Client: What surface does the binder cover on this target, a polymerase beta nucleotidyltransferase domain-containing protein from unclassified Nitrospirota?

Consultant: A mostly helical face, with aromatic and aliphatic side chains bordered by charged ones. All structures and outcomes here are computed, not measured.

Client: The target sequence is: MKEKIQKIFSAELVHKKLTEAFHVKFVVLFGSMASGAIKQDSDVDLGIFFEKKLAKKQEKEFVKYLKNLLQVDRLDAVCLNDASCSLRYELTQNGILLYEHHEDDYLSFCIRTFKQFEEMNFLNRHYYEMKIQELKEVG

The starting minibinder, our first baseline, is: SLNMHANEKVKYIVKMMEEIVKLLEKKVSEEDLKKMKSLIKEFKELMKKENSEETQEQMYEVFKKLVDLLEKYLEKKKQ

Structure prediction before any mutation:
Amino acid sequence: MKEKIQKIFSAELVHKKLTEAFHVKFVVLFGSMASGAIKQDSDVDLGIFFEKKLAKKQEKEFVKYLKNLLQVDRLDAVCLNDASCSLRYELTQNGILLYEHHEDDYLSFCIRTFKQFEEMNFLNRHYYEMKIQELKEVG
Amino acid sequence: SLNMHANEKVKYIVKMMEEIVKLLEKKVSEEDLKKMKSLIKEFKELMKKENSEETQEQMYEVFKKLVDLLEKYLEKKKQ
């Protein structure tokens, strides 16, 4: 199934449709299908980053296009443009890049996610240091 | 517990470093790739040590070195 999906997304006509009709910068397969924990009724989980977010009507058209293209009923398509740090980080851990419009579109996303995680990790460390100091002063 | 959360975040950092390096394998020089892999190995070795302020500072410095290399790659590409 994973190899079939990768082959479908290698088609030039698919690339043109994704870019020209839906403004897609990249598509990543994630979740159980990407990790290899495939089960009979596993969803196809796709993370999509857009040049700009789609209008709600376009989103419905896009999901319908993807379901028809992949010949699946169970599709979870997630917009990555405003995805949580947790989702972005989880996706980049095991994701399989299916398509990117320009070289390094996905790599740039990964590096931004990596940097953002460091900033959150540094802030959390500073917060705990301040919290420990506050407890000492109260006690 | 605080140690449980910090340990999980560190494991995610290592996995992310490894995935980024995979994306770069054919895009950077063998010398730069070896340097990146060496930094990841150093980070992993520090993870095995006792959790101290000194070890955390060393891990942060290794992390920064890798980020600096990645940013230089992206900057060269935008010129």

Consultant: Its first and third helices lie across the target's Y89, L107, I111 and F114. Residues numbered above 79 are the target's; the rest are the binder's unless I say otherwise.

Client: What does I20V+E71R+Y73L do?

Consultant: It is predicted to destabilize the complex severely. No reliable pose emerges, so I can only infer why: valine shortens the side chain touching C110, I111 and F114, arginine puts a positive charge beside K115, and leucine cannot keep Y73's hydrogen bond to D104.

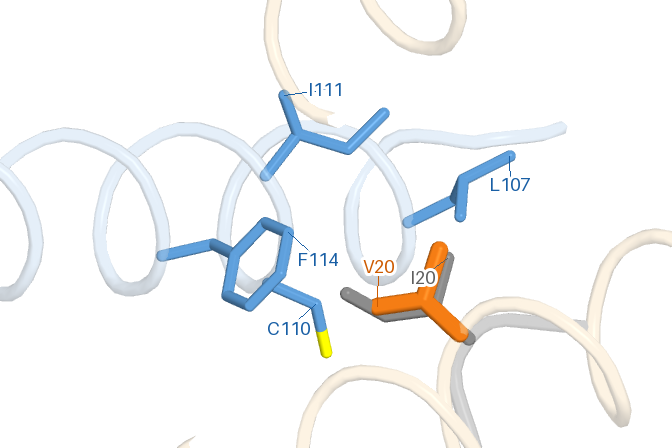
I20V near target L107, C110, I111 and F114, with the old side chain gray, the new one orange and the target's residues blue. These views use one predicted model apiece and draw its polar contacts as dashes; a bond that most other predictions lack is treated as absent in the text.

Client: And K15G+L74E?

Consultant: This pair is predicted to stabilize the complex and becomes the baseline. Glycine gives up most of the contact with Q93, while E74 still rests against I111 and adds a salt bridge to K115. That may help, although K77 loses its bridge to E103.

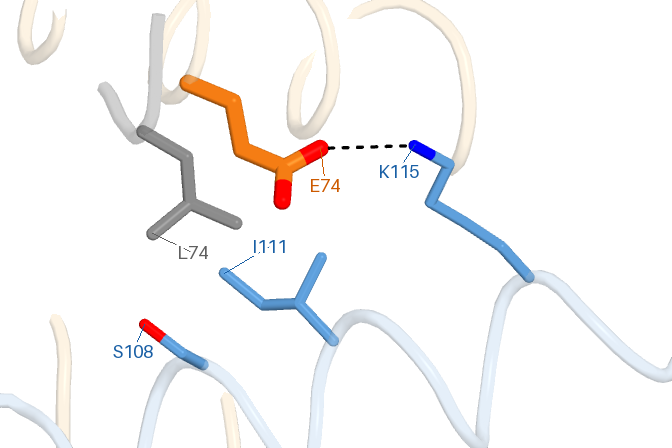
L74E beside target S108, I111 and K115.

Client: How about K9L+M59L+E74L?

Consultant: Strong destabilization is predicted, with no trustworthy pose. K9 only grazes F117, and M59 only grazes L123. Leucine at 74 cannot bridge to K115, but the blame cannot be divided.

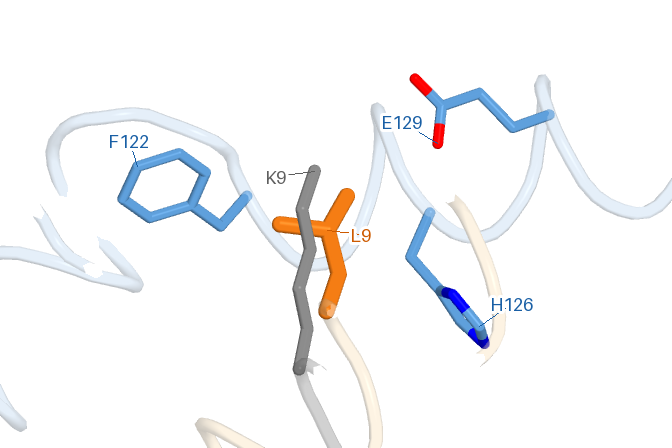
K9L with target F122, H126 and E129.

Client: What about F63H+E71N+K77R?

Consultant: The complex is predicted to be far less stable, and the binder cannot be placed with confidence. Histidine makes the ring against F114 more polar, and asparagine removes a charge paired with K115; either could hurt. Arginine keeps the charge that K77 offers D104.

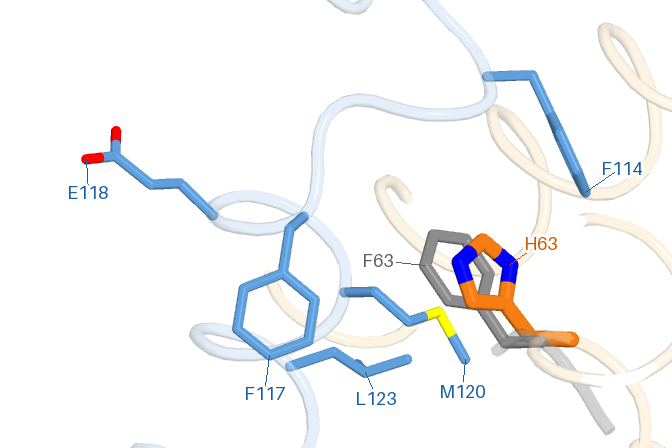
F63H among target F114, F117, E118, M120 and L123.

Client: And K9L+Y12M?

Consultant: These are predicted to stabilize the complex, and both carry forward. The pose shifts, L9 settles against F117, and M12 reaches that ring while keeping contact with Y89. Better nonpolar cover of F117 is a plausible reason.

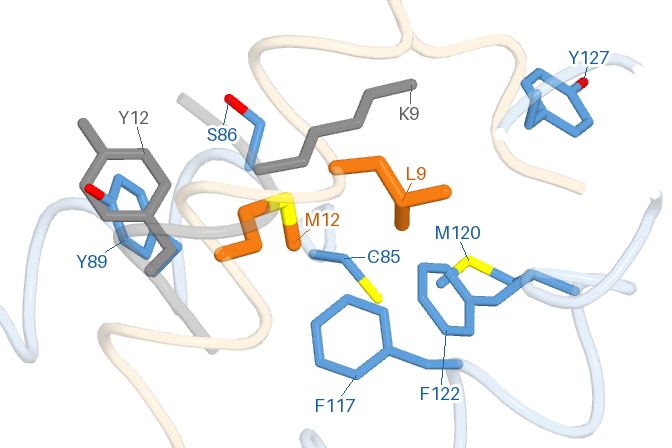
Y12M and K9L near target Y89, F117 and M120.

Client: What happens with V10P+L23R+F63Y?

Consultant: Predicted stability hardly moves, so the baseline stays. Position 10 has no lasting target contact, and R23 lies against Y106 and L107 as leucine does. Y63 adds hydrogen bonds to the backbone of F114, K115 and E118, with no net gain for the variant.

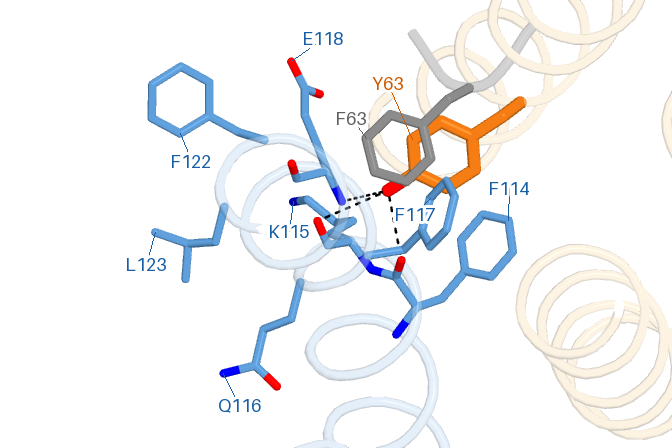
F63Y beside target F114, K115, F117 and E118.

Client: And M12H+K27Y+M47L?

Consultant: That variant is predicted to destabilize the complex greatly. H12 keeps Y89 but loses F117. Y27 trades salt bridges with E103 and D104 for a hydrogen bond to E103 and contact with L107. Position 47 stays off the interface, so the other mutations are likelier causes.

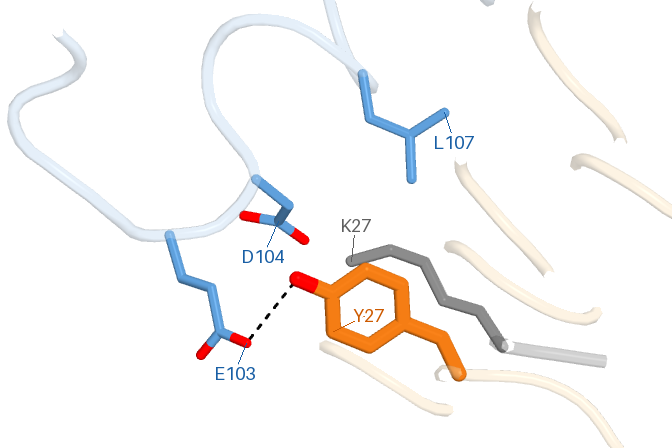
K27Y near target E103, D104 and L107.

Client: What does G15Y+N51I+Y73I give?

Consultant: A predicted destabilization. Y15 lies on Y89 and Q93, replacing glycine's backbone hydrogen bond to Q93. I51 loses a faint touch on E129, and I73 abandons D104 and L107. The L9 contact with F117 and the E71 bridge to K115 also disappear, suggesting a widely loosened fit.

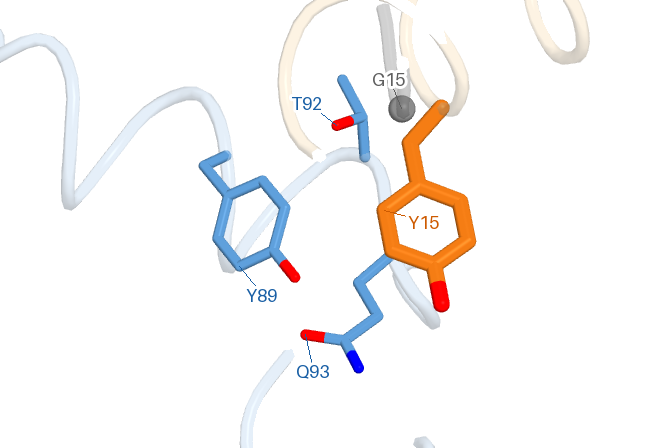
G15Y beside target Y89, T92 and Q93.

Client: How does E19V+E57K+E71D fare?

Consultant: It is predicted to stabilize the complex, making it the new baseline. V19 keeps the contact with T92, D71 keeps the bridge to K115, and I13 gains F114, although K57 forfeits a bridge to R125. Valine may suit T92's methyl group without the cost of partly burying a charge.

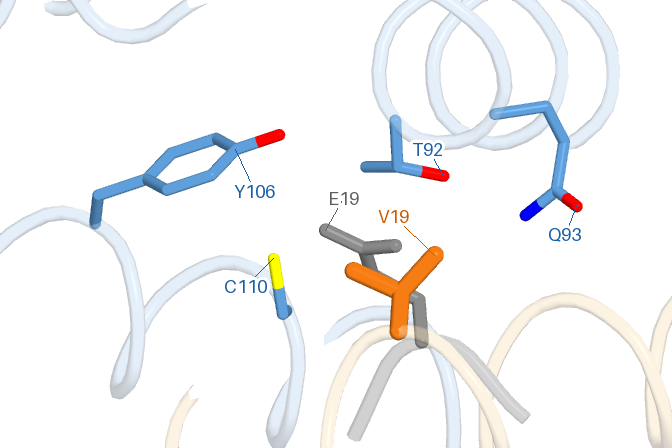
E19V with target T92, Q93, Y106 and C110.

Client: And M12Q+K64R+L66M?

Consultant: Stability is predicted to hold level, and none is kept. Q12 still touches Y89 and F117, R64 still pairs with E118, and M66 still meets F114, though I13 loses that ring. Position 12 apparently tolerates a flexible polar side chain.

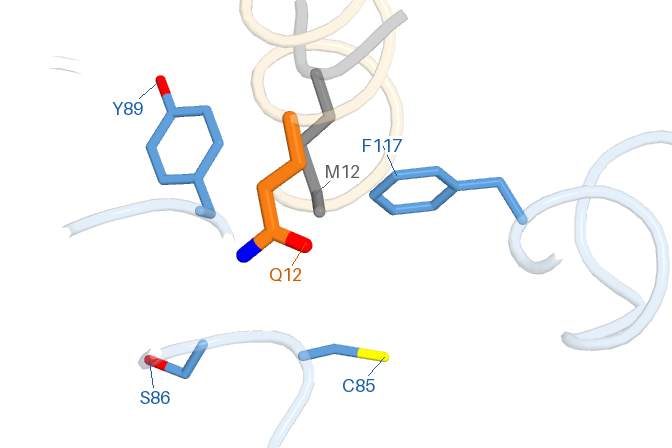
M12Q near target C85, S86, Y89 and F117.

Client: What about L9K+V19E?

Consultant: Restoring these starting residues is predicted to destabilize the complex sharply. K9 leaves F117 and only brushes M120, while E19 remains on T92. This suggests that at least one of these sites prefers a nonpolar side chain.

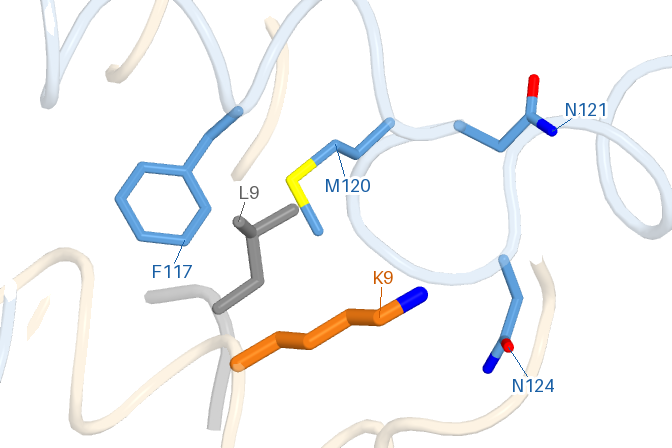
L9K with target F117, M120, N121 and N124.

Client: And L2A+V67M+E74Y?

Consultant: A large loss of stability is predicted. Position 2 sits away from the target, M67 keeps F114 and K115, and Y74 keeps I111 without the K115 bridge. The pose moves, separating F63 from F117, L66 from F114 and L70 from I111. The bulkier residues may be wedging the third helix away.

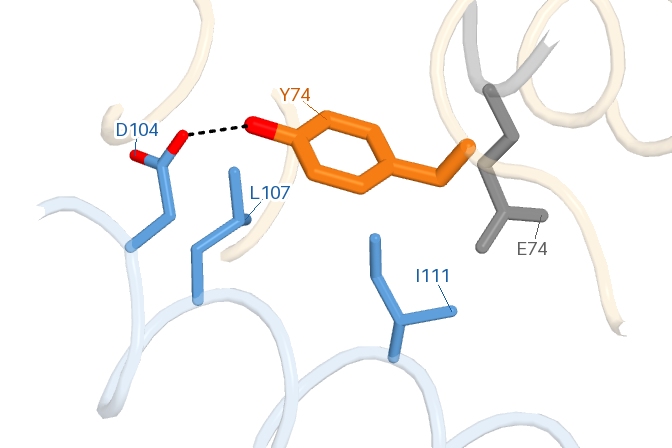
E74Y near target D104, L107 and I111, with the old binder laid onto the new pose.

Client: How about M12Y+E74L?

Consultant: It is predicted to leave stability much the same, so the baseline stands. Y12 keeps Y89 and F117 and adds C85 and S86, while L74 keeps I111 but drops the K115 bridge. That bridge seems dispensable here, unless the tyrosine compensates.

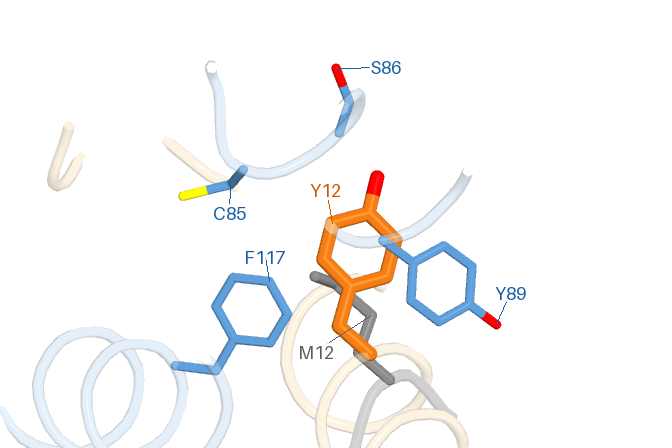
M12Y beside target C85, S86, Y89 and F117.

Client: And K11E+K64A?

Consultant: No real change is predicted, and neither carries forward. Position 11 only skims Y89 with either charge. Alanine removes the bridge from K64 to E118, which therefore looks optional.

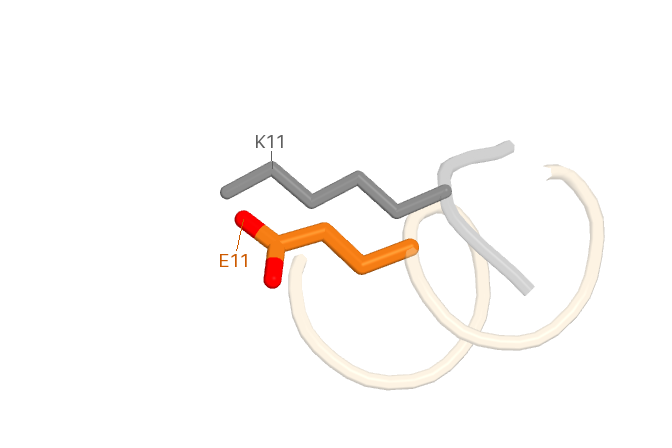
K11E, with no target residue close enough to be drawn.

Client: What does L9Y+G15D do?

Consultant: The complex is predicted to be about as stable as the baseline, which we keep. Y9 covers F117 and extends to M120 and N121. D15 hydrogen-bonds to Y89 in place of glycine's bond to Q93. Lost contacts, including V67 with F114 and E74 with K115, may offset the gains.

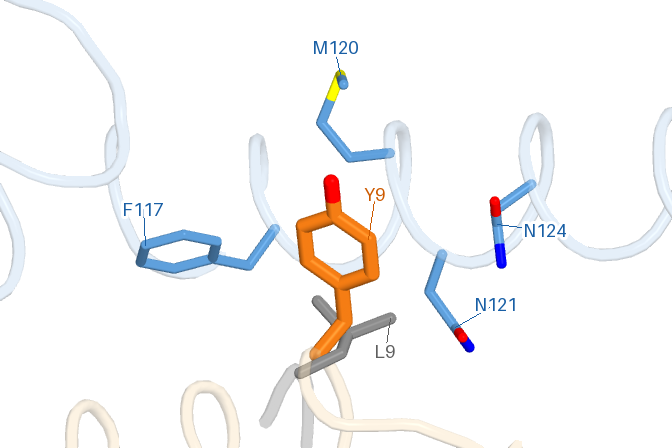
L9Y near target F117, M120, N121 and N124.

Client: And L2G+K27L+F63Y?

Consultant: The predicted effect is neutral, leaving the baseline in place. G2 stays clear of the target, and L27 exchanges the D104 bridge for contact with E103. Y63 again bonds to the target backbone but slips off F117. Losing K27's charge need not be costly, it seems.

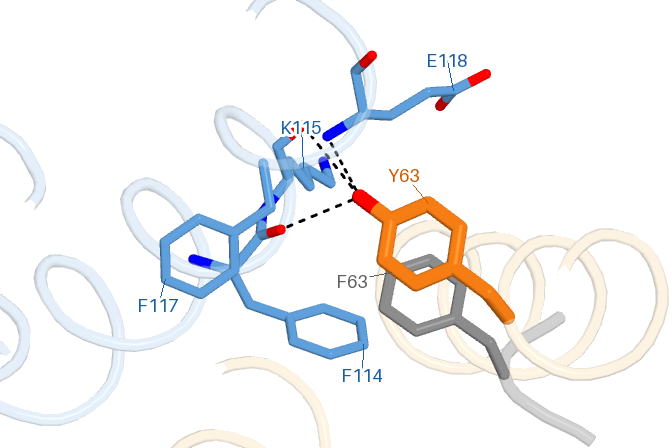
F63Y with target F114, K115, F117 and E118.

Client: What about L23A+V67Q+L70M?

Consultant: Together they are predicted to destabilize the complex heavily. A23 no longer reaches Y106, and polar Q67 leaves F114 for E118 while keeping K115. M70 retains I111 and F114, but V19 loses T92. Thinner nonpolar packing is the likely cause.

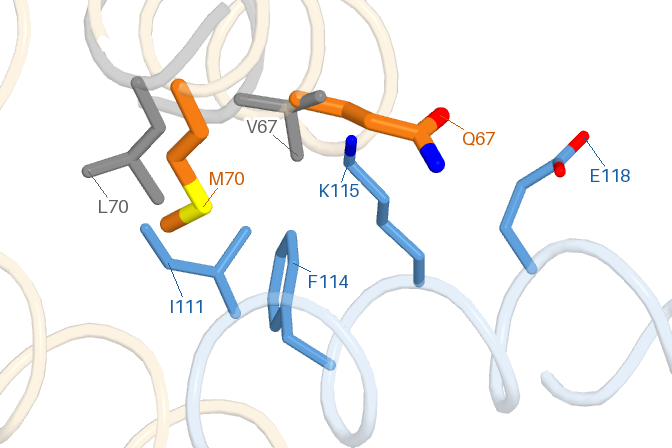
V67Q and L70M beside target I111, F114, K115 and E118.

Client: And Y60F+K77E?

Consultant: This variant is predicted to destabilize the complex. F60 lacks the hydroxyl, though Y60 only grazes E118 and R125 in this baseline. E77 swaps the D104 bridge for one with the target's K25 and approaches the like-charged D105, while Y73 loses D104 and L107. Repulsion from this acidic stretch may contribute.

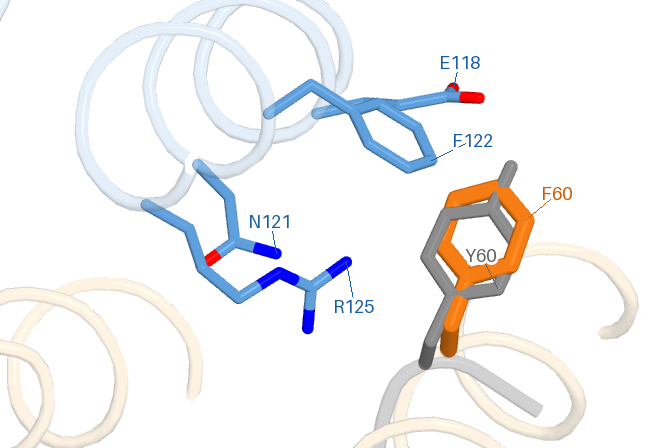
Y60F near target E118, N121, F122 and R125.

Client: How does E50P+K64R+L66M do?

Consultant: It is predicted to stabilize the complex and becomes the baseline. R64 keeps E118, M66 keeps F114, and loop position 50 stays off the target, so contacts do not explain the gain. Proline might stiffen the loop, but the earlier neutral variant with K64R+L66M also carries M12Q, so E50P is not isolated.

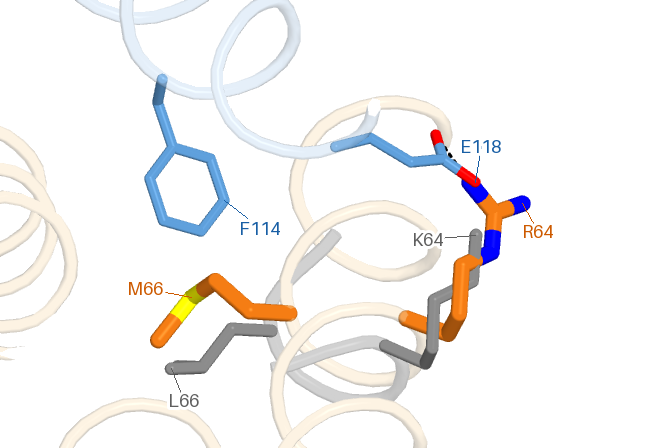
K64R and L66M beside target F114 and E118.

Client: Which design is best overall?

Consultant: That last one, predicted to form a far more stable complex than the start. It carries K9L+Y12M+K15G+E19V+E50P+E57K+K64R+L66M+E71D+L74E.

Its sequence is: SLNMHANELVKMIVGMMEVIVKLLEKKVSEEDLKKMKSLIKEFKELMKKPNSEETQKQMYEVFRKMVDLLDKYEEKKKQ

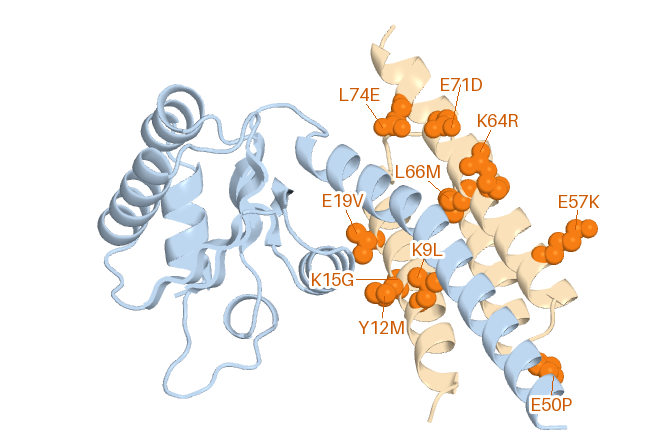
The whole final complex, target pale blue and binder pale orange, with side chains that differ from the start as orange spheres.

Client: So what does this target want from a binder?

Consultant: The predictions favor nonpolar cover of its central patch. M16, M17, I20, F63, M66, V67 and L70 surround F114, with I20 and L70 also on I111, and L23 and L24 on L107. Toward F117, they favor leucine or tyrosine at 9, and at 12 a side chain reaching both Y89 and F117, as methionine, glutamine and tyrosine do. Valine appears to suit 19, against T92, and glycine or aspartate fits at 15.

Around the rim, they favor acidic residues at 71 and 74 facing K115, and a basic 77 with the hydrogen-bonding Y73 facing D104. The bridges from 27, 64 and 74 can each be lost with little predicted change.

Because mutations come in groups, the warnings are inferences: avoid making several charged substitutions at 9 and 19, crowding 67 and 74 together, thinning the nonpolar core, replacing Y73 with an aliphatic residue, or putting like charges beside K115 or the acidic stretch around D104.